# Fitting a Three-Helix Minibinder to the Chaperone DmsD

The target is DmsD, a bacterial chaperone that helps proofread proteins bound for the Tat export pathway. The binder is a 73-residue minibinder made of three helices. Every structure and every outcome below is a computer prediction, with no lab measurement behind it, so whether any of these designs really binds is unknown.

Target sequence: MLSDPQRLAAVALSGKIVGTLFYHAPHSAENETLLAMLAGESWVAEWPYPSDALPGIASQIARGIKEGEASLRAEHQRLFIGPYALPAPPWGSVYLDKENVLFGDSMLELRQWMRGQGFAPQMNQNEPDDHFGLLLMLAAWLAEGDRPQPLDELLAWHLLPWAERYLTLFAENTSNDFYSGVGKLAKMTLSDWKKGMVLPVASKEIHF

Starting binder sequence: MSLLQFVLKILKILEYFNKKDEDEEDEEEEEEEEEEFIEELQEFEKEINEEDENYPSFMELLQFFFEELKRRR

Folding the sequences together gives this model.
């Protein structure tokens, strides 16, 4: 059964925006573009998943942007880069594999799945393929390409089994309004993605 | 064109610029795509209506993107 074209358009749009927010640094050209959009709140009316919570999330994000670039860069460094242990590591293998390691078996399973779908290896730009932001952008890419079955497989097998734990841990550890609001936006968005799937989310043991 | 669709278009082109910096194997095709996109932005700028609820956001994004082109030099 084919997915609703409106569902695919919504995933393509929201996955690209939220994925970019998580994958790129706040001073990257991509995220400076998104920060310019998010500093205003008019995007709320266009978000494909209306919610009573969305205006408050948008206001929180905008307040975080007003705190200034130095605050955003410092929080991004702490949440995504290091050098200290990341409080919510954004890679699936940290949660899905017993040793909490990068490049674990679950990431290799993702890469095998990607090869089976015919994906180009250049989606990995010196980052493990199971980075949360990359998986959101891959979901958007599949949706844009009208590939609902691979999209559901990606979500059910490789993203959603660990994303709830990741976003919960992320929310518990953000210290500024920008990333706190972005985390809430991601959680709300993935909750709506889940409602549109025909595959059940795989039950996997969480080790982190 | 909606604000979010416009943002997606900018993001796609920015990713294209990043690929160009890494690859550099087909400069002629890449130059044609850049020229086409710039023409689309110029046409979009003419279409922006000051009474559009997204007008200030569109103009801010256009200004930001053209400033990014300057930094890229």
């Amino acid at each position: 059964m084919l997915s609703d074209p409106q569902r695919l358009a919504a995933v393509a749009l929201s996955g690209k925006i939220v994925g970019t927010l998580f994958y790129h640094a706040p001073h990257s050209a991509e995220n400076e573009t998104l920060l310019a959009m998010l500093a205003g709140e008019s995007w709320v009316a266009e978000w494909p998943y209306p919610s009573d919570a969305l205006p408050g999330i948008a206001s929180q994000i905008a307040r975080g942007i007003k705190e200034g670039e130095a605050s955003l860069r410092a929080e991004h460094q702490r949440l995504f880069i290091g050098p200290y242990a990341l409080p919510a590591p954004p890679w699936g293998s940290v949660y899905l594999d017993k040793e909490n390691v990068l490049f674990g078996d679950s990431m290799l399973e993702l890469r095998q799945w990607m090869r089976g779908q015919g994906f180009a290896p250049q989606m990995n730009q010196n980052e493990p393929d199971d980075h949360f932001g990359l998986l959101l952008m891959l979901a958007a890419w599949l949706a844009e390409g009208d590939r609902p079955q691979p999209l559901d497989e990606l979500l059910a097998w490789h993203l959603l089994p660990w994303a709830e734990r990741y976003l919960t841990l992320f929310a518990e550890n953000t210290s500024n309004d920008f990333y706190s609001g972005v985390g809430k936006l991601a959680k709300m968005t993935l909750s709506d993605w889940k409602k549109g799937m025909v595959l059940p989310v795989a039950s996997k043991e969480i080790h982190f | 064109m909606s604000l979010l669709q416009f943002v997606l278009k900018i993001l796609k082109i920015l990713e294209y610029f990043n690929k160009k910096d890494e690859d550099e194997e087909d400069e002629e095709e890449e130059e044609e795509e850049e020229e086409e996109f710039i023409e689309e932005l110029q046409e979009f700028e003419k279409e922006i209506n000051e009474e559009d609820e997204n007008y200030p956001s569109f103009m801010e994004l256009l200004q930001f993107f053209f400033e990014e082109l300057k930094r890229r030099r």

In the starting model, the binder lays helix 1 and helix 3 against helices of the target, while helix 2 makes no steady contact. Along helix 1, L4, V7, L8, L11 and L14 form a greasy stripe over target residues such as L13, K16, T33, L34 and M37. Polar contacts frame it: the binder's E15 forms a salt bridge with the target's K16, and N18 hydrogen-bonds to E30. From helix 3, L61 and F64 reach T33, and N54 hydrogen-bonds to E46.

Each variant below changes one or two residues of the parent, meaning the best design so far. A variant replaces the parent only if it is predicted to bind better.

## 1. L to M at position 8, I to L at position 38

Problem: L8, on helix 1, rests against the target's L13 and K16. I38, on helix 2, has no steady target contact. If you have time, could you check whether mutating both gives the target a stronger partner than the parent?

Solution: No, an equivalent one, by prediction, and the parent stays. M8 keeps L13 and K16 and adds I17, while L38 still touches nothing on the target. Elsewhere, N54 loses its hydrogen bond to E46 and E68 its contact with A29. Methionine is also greasy and flexible, which probably lets it fill the same spot; the gain and losses may roughly cancel.

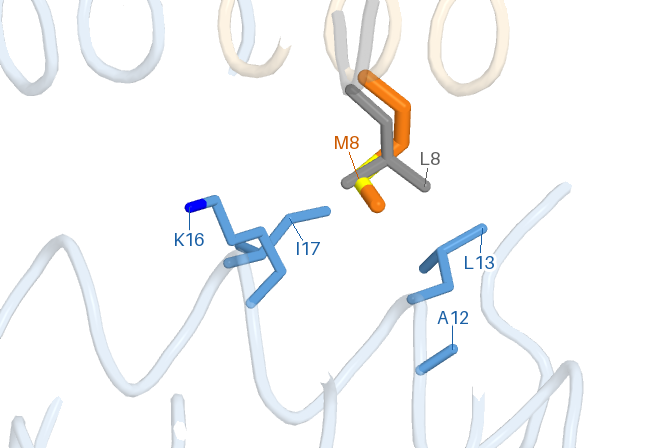
L to M at position 8, with the old side chain gray, the new one orange, and the target's A12, L13, K16 and I17 blue. Only one of the repeated predictions is pictured each time, with dashes for its possible hydrogen bonds; some don't hold up in repeat predictions, and the text doesn't count them.

## 2. L to W at position 61, F to L at position 64

Problem: Both residues sit on helix 3. L61 packs against the target's T33, and F64 covers E32 and T33. Does the variant with W61 and L64 represent an improvement in binding to the target?

Solution: No, a regression, and a large one in the predictions. The parent is kept. The model no longer places the binder reliably, so no new contacts can be read. Tryptophan is much bulkier than leucine and may not fit beside T33, while L64 gives up an aromatic ring. The two mutations came together, so the blame can't be divided.

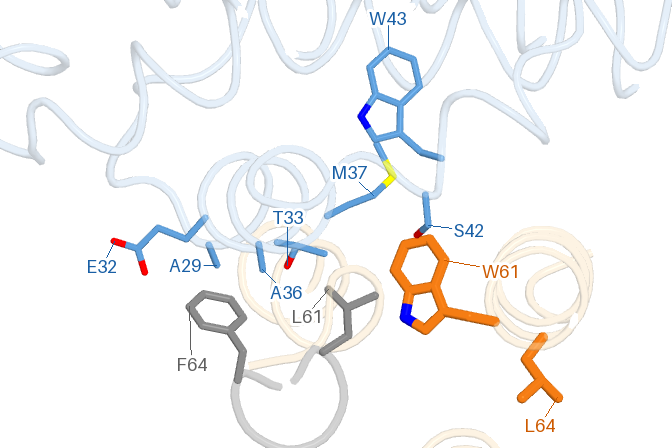
L to W at position 61 and F to L at position 64, near the target's A29, E32, T33, A36 and M37.

## 3. L to V at position 4

Problem: L4, near the start of helix 1, nestles among the target's L13, M37, E46 and W47, and its backbone hydrogen-bonds to E46. Classify the effect of a valine here on interface affinity: enhancing, neutral, or detrimental?

Solution: Detrimental, and strongly so, according to the model. The parent stands. No trustworthy arrangement of the complex comes out, so V4's contacts are unknown. Valine is still greasy but shorter than leucine, so it probably fills less of the space between L13, M37 and W47. This is the only mutation in the variant, so the predicted loss belongs to it.

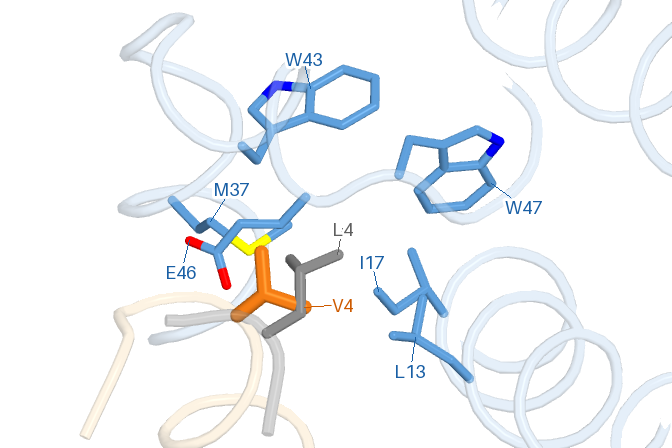
L to V at position 4, beside the target's L13, M37, W43, E46 and W47.

## 4. L to K at position 4

Problem: The same leucine, with the same neighbors, now becomes a lysine. A positive charge might suit the target's E46, but L13, M37 and W47 are also close by. If we swap in this variant, does the binder hold onto the target any differently?

Solution: Yes, it is predicted to lose hold, by a wide margin, and the parent is unchanged. Again the modelled complex is too uncertain to show where the new side chain goes. A charged lysine is costly to bury against greasy neighbors, and the nearby glutamate apparently does not make up for it.

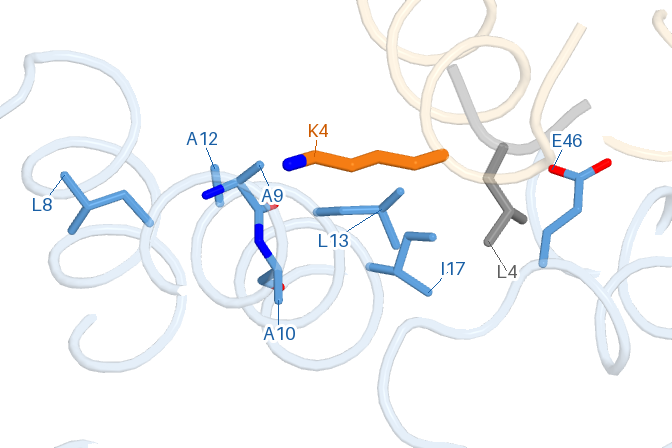
L to K at position 4, with the target's L13, I17 and E46 among the residues drawn.

## 5. E to F at position 60, L to Q at position 61

Problem: These neighbors lie on helix 3. E60 only grazes the target's A36, while L61 packs against T33. One mutation adds a greasy ring and the other replaces a greasy side chain with a polar one. How does the pair look for binding?

Solution: Poor; binding is predicted to deteriorate, though less drastically than in the previous variant. The parent carries on. The predicted placement is too unsure to reveal contacts for F60 or Q61. Polar glutamine is likely a weaker match for the spot L61 filled, but F60 may share the responsibility.

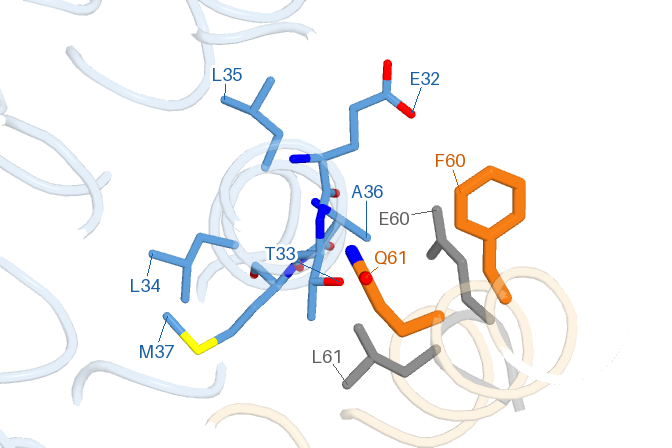
E to F at position 60 and L to Q at position 61, near the target's E32, T33, A36 and M37.

## 6. L to D at position 8, R to F at position 71

Problem: L8 of the parent packs against the target's L13 and K16. R71, near the end of helix 3, has no steady target contact. Could you check whether D8 together with F71 makes a stronger partner for the target than the parent does?

Solution: No, a much weaker one, the predictions say, and the parent remains. The complex is not modelled with confidence, so neither new residue can be placed. Aspartate could in principle attract the positive K16, but it is short and charged, and likely a poor replacement for leucine beside L13. F71's share is unresolved.

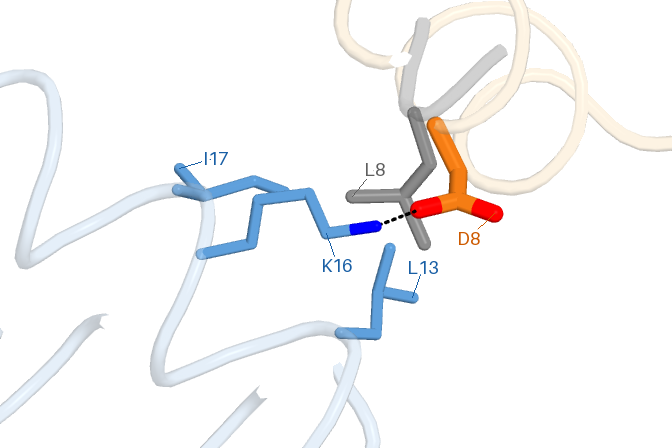
L to D at position 8, beside the target's L13, K16 and I17.

## 7. E to D at position 22, L to I at position 61

Problem: E22, at the far end of helix 1, lightly brushes the target's Q125. L61, on helix 3, packs against T33. Both mutations are conservative: one keeps the charge, the other keeps the greasy character. Does this variant represent an improvement in binding to the target?

Solution: Yes, a predicted improvement, and this variant becomes the new parent. D22 has no steady target contact here, and I61 lightly touches T33, A36 and M37. The hydrogen bond from N54 to E46 disappears. Isoleucine may suit this patch by staying greasy while spreading over more neighbors, but the contacts are slight and the two mutations are not separated.

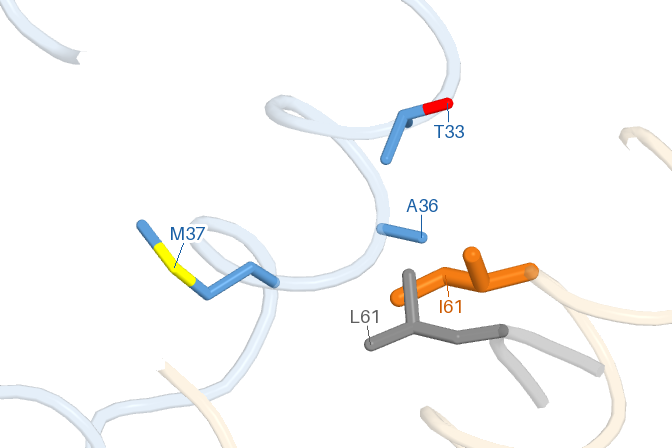
L to I at position 61, facing the target's T33, A36 and M37.

## 8. S to T at position 2

Problem: S2 sits in the short loop before helix 1 and hydrogen-bonds to the target's E46. Threonine keeps the hydroxyl group and adds a methyl. Classify the effect on interface affinity: enhancing, neutral, or detrimental?

Solution: Enhancing, as predicted, so T2 is carried forward in the new parent. The hydrogen bond to E46 is still there, and no other contact change stands out. The extra methyl may give a little more greasy surface at the edge of the interface, though the contacts alone do not prove it.

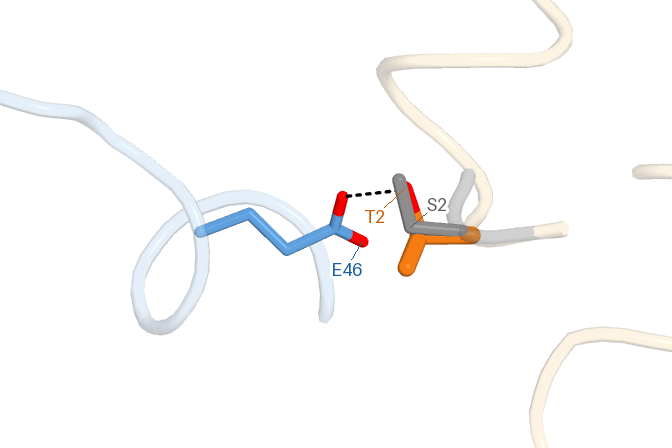
S to T at position 2, beside the target's E46.

## 9. L to M at position 8, K to Y at position 12

Problem: L8 touches the target's L13 and K16, as before. K12, one turn further along helix 1, forms a salt bridge with the target's E144, which tyrosine cannot keep. If we swap in this variant, does the binder hold onto the target any differently?

Solution: Yes, it is expected to hold on better, and it becomes the new parent. M8 rests on L13, K16 and I17, while Y12 has no steady target contact. L3 loses its backbone hydrogen bond to E46, and L4 its contact with W47. The same change at position 8 was predicted neutral in the first variant, so Y12 may matter, but the contacts do not show how.

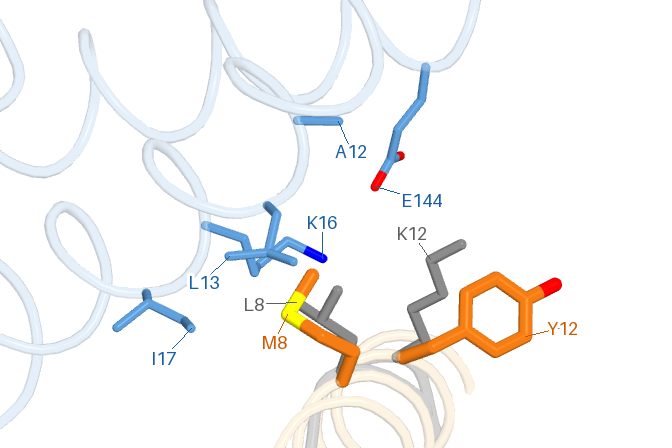
L to M at position 8 and K to Y at position 12, with the target's L13, K16, I17 and E144.

## 10. E to L at position 31, S to P at position 57

Problem: E31, on helix 2, has no steady target contact. S57, on helix 3, uses its side chain to hydrogen-bond to the backbone of the target's A36. How does swapping in L31 and P57 look for binding?

Solution: Poor; predicted binding deteriorates badly, and the parent is retained. P57 still packs against A36 but cannot make the side-chain hydrogen bond, and L31 touches nothing on the target. L3 and L4 regain their contacts with E46 and W47, while V7 loses T33. The lost hydrogen bond and proline's poor fit within a helix are likely contributors, though L31 is not ruled out.

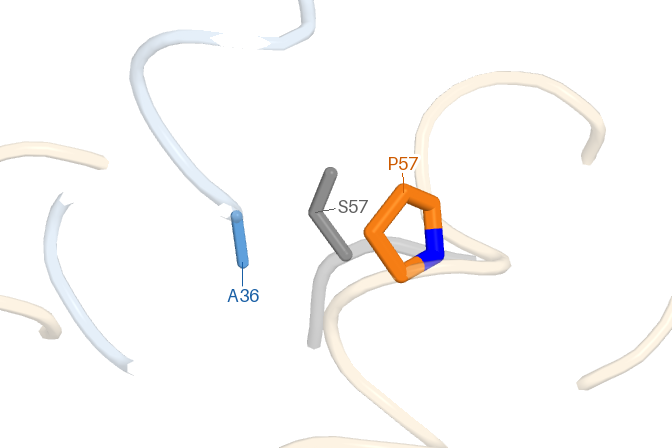
S to P at position 57, next to the target's A36.

## 11. L to A at position 14, E to D at position 68

Problem: L14, on helix 1, covers the target's A29 and E30. E68, on helix 3, also packs against A29. Both mutations shorten the side chain. Could you check whether the result is a stronger partner for the target than the parent?

Solution: No, a far weaker one in the predictions, so the parent holds its place. The model gives no dependable view of either new residue at the interface. Alanine offers much less greasy surface than leucine, a plausible cause, but D68 changed at the same time.

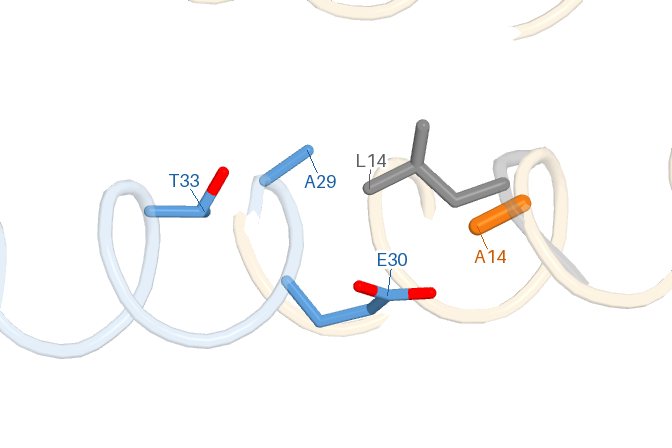
L to A at position 14, near the target's A29, E30 and T33.

## 12. L to A at position 14, Q to E at position 42

Problem: The mutation at position 14 returns with a different companion. L14 packs against A29 and E30, while Q42, on helix 2, has no steady target contact. Does this variant represent an improvement in binding to the target?

Solution: No, a regression, again predicted to be large. The parent does not change. This time the contacts can be read: A14 keeps E30 but loses A29, and E42 touches nothing on the target. M8 also loses I17, and N54 its hydrogen bond to S42. Alanine at position 14 has now accompanied two large predicted losses, so its small size is the likelier cause.

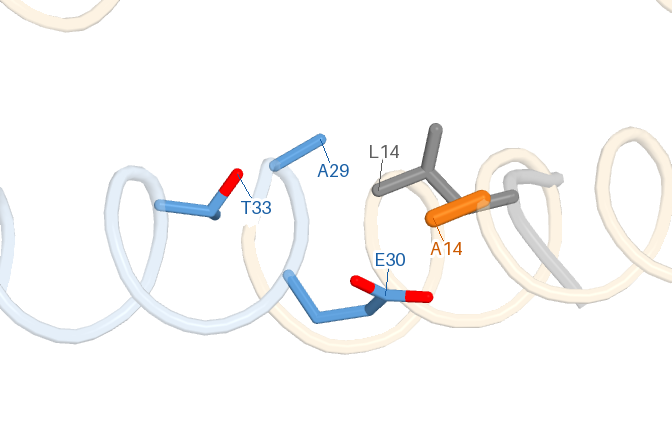
L to A at position 14, with the target's A29, E30 and T33.

## 13. N to E at position 49, Y to W at position 55

Problem: N49 lies in a loop and Y55 near the start of helix 3. Neither has a steady contact with the target. Classify the effect of changing both on interface affinity: enhancing, neutral, or detrimental?

Solution: Detrimental, by a large predicted margin, and the parent stays in place. E49 and W55 make no steady target contact either. Around them, I61 and V7 lose T33 and N54 loses its hydrogen bond to S42, while L3 gains W43 and L4 gains W47. These mixed shifts do not clearly explain so large a drop.

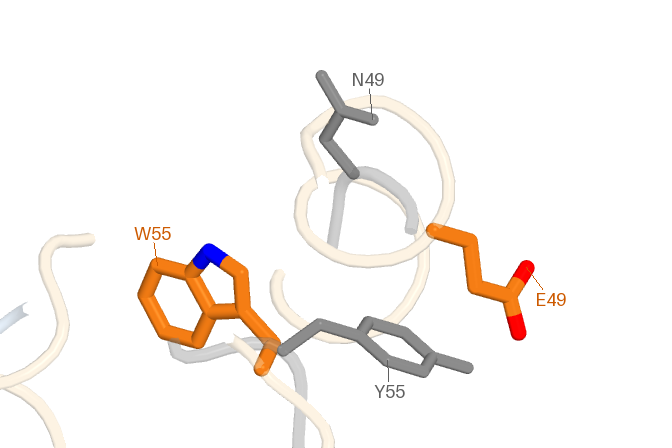
N to E at position 49 and Y to W at position 55, with no target residue close enough to be drawn.

## 14. L to K at position 11, E to P at position 15

Problem: L11, in the middle of helix 1, packs against the target's K16, E30 and L34. One turn on, E15 forms a salt bridge with K16. If we swap in K11 and P15, does the binder hold onto the target any differently?

Solution: Yes, it loses hold severely, in the model's estimate, and the parent is kept. The new complex cannot be placed with any certainty. P15 cannot form the salt bridge and tends to disrupt a helix, while K11 brings a positive charge toward K16. Either could do harm, and nothing here separates them.

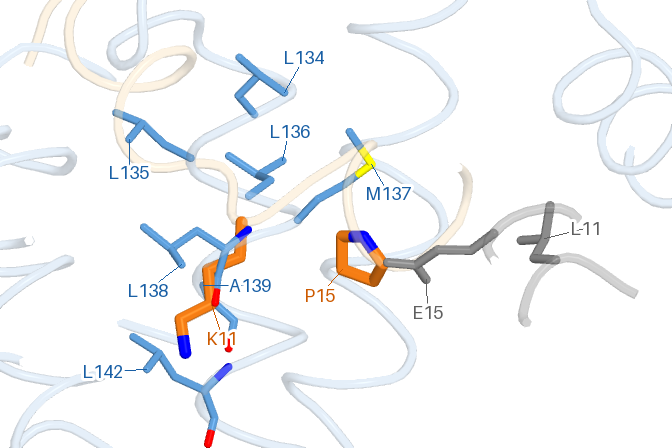
L to K at position 11 and E to P at position 15, with the target's L134, L135, L136, M137 and L138 among the residues drawn.

## 15. E to P at position 27, L to V at position 41

Problem: Both residues belong to helix 2, away from the target, and neither makes steady contact with it. How does the variant with P27 and V41 look for binding?

Solution: Poor; binding is predicted to be worse, and the parent survives. P27 and V41 remain out of contact. L4 gains W43 and W47, but the hydrogen bonds from N54 to S42 and from S57 to A36 are gone. Proline may disturb helix 2 and so the binder's shape, but that is a guess the contacts cannot confirm.

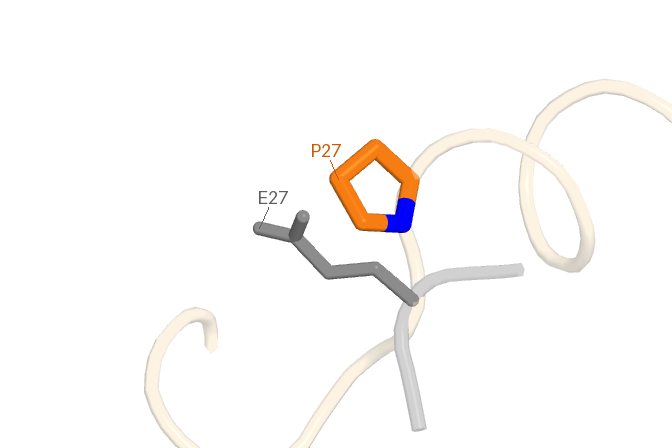
E to P at position 27, with no target residue close enough to be drawn.

## 16. V to F at position 7, N to Y at position 54

Problem: V7, on helix 1, fits against the target's T33 and M37. N54, at the start of helix 3, hydrogen-bonds to S42. Both would become large aromatic residues. Could you check whether this gives the target a stronger partner than the parent?

Solution: No, a much weaker one, as modelled, so the parent is not replaced. Neither new side chain can be positioned reliably. Both are far bulkier than what they replace and may crowd a close-fitting surface, but the variant does not show which one matters more.

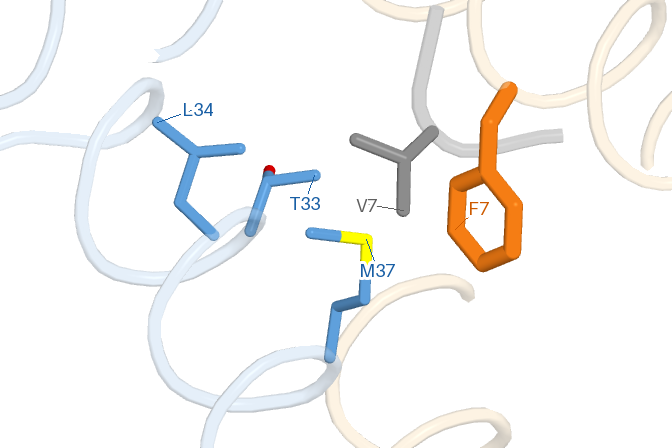
V to F at position 7, near the target's T33, L34 and M37.

## The final design

The best design is the variant from the ninth trial, which carries T2, M8, Y12, D22 and I61. It is predicted to bind far better than the starting design, and its modelled interface is confident.

Final binder sequence: MTLLQFVMKILYILEYFNKKDDDEEDEEEEEEEEEEFIEELQEFEKEINEEDENYPSFMEILQFFFEELKRRR

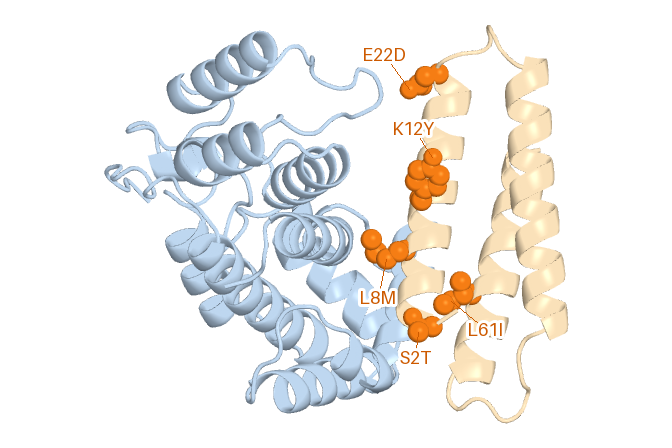
The whole final complex, with the target pale blue, the binder pale orange, and the side chains that differ from the start shown as orange spheres.

## What this target wants from a binder

The predictions favor a greasy stripe on helix 1. Position 4 has the clearest evidence: leucine fits among L13, M37 and E46, and both valine and lysine, each tested alone, are predicted to be far worse. Position 14 also seems to need leucine's size against A29 and E30, since alanine did badly with two different companions. Position 8 accepts leucine or methionine beside L13 and K16; aspartate fared badly, though in a pair. Leucine at 11 and valine at 7 complete the stripe, but their replacements were tested only alongside other mutations.

On helix 3, position 61 favors a medium-sized greasy residue near T33 and A36. Isoleucine came with a gain, while tryptophan and glutamine came with losses, always in pairs.

Polar side chains belong around the edge. In the final model, T2 hydrogen-bonds to E46, N18 to E30, D22 to N124, N54 to S42 and S57 to the backbone of A36, while E15 pairs with K16. Of these, only T2 was tested by itself.

The things to avoid are charge within the greasy stripe, side chains cut short at 4 or 14, and, more tentatively, added bulk at 7 or 61. Proline within a helix accompanied a predicted loss every time, though never alone. Finally, residues that never touch the target deserve care too: changing 49 with 55, or 27 with 41, was predicted to weaken binding for reasons the contacts don't reveal.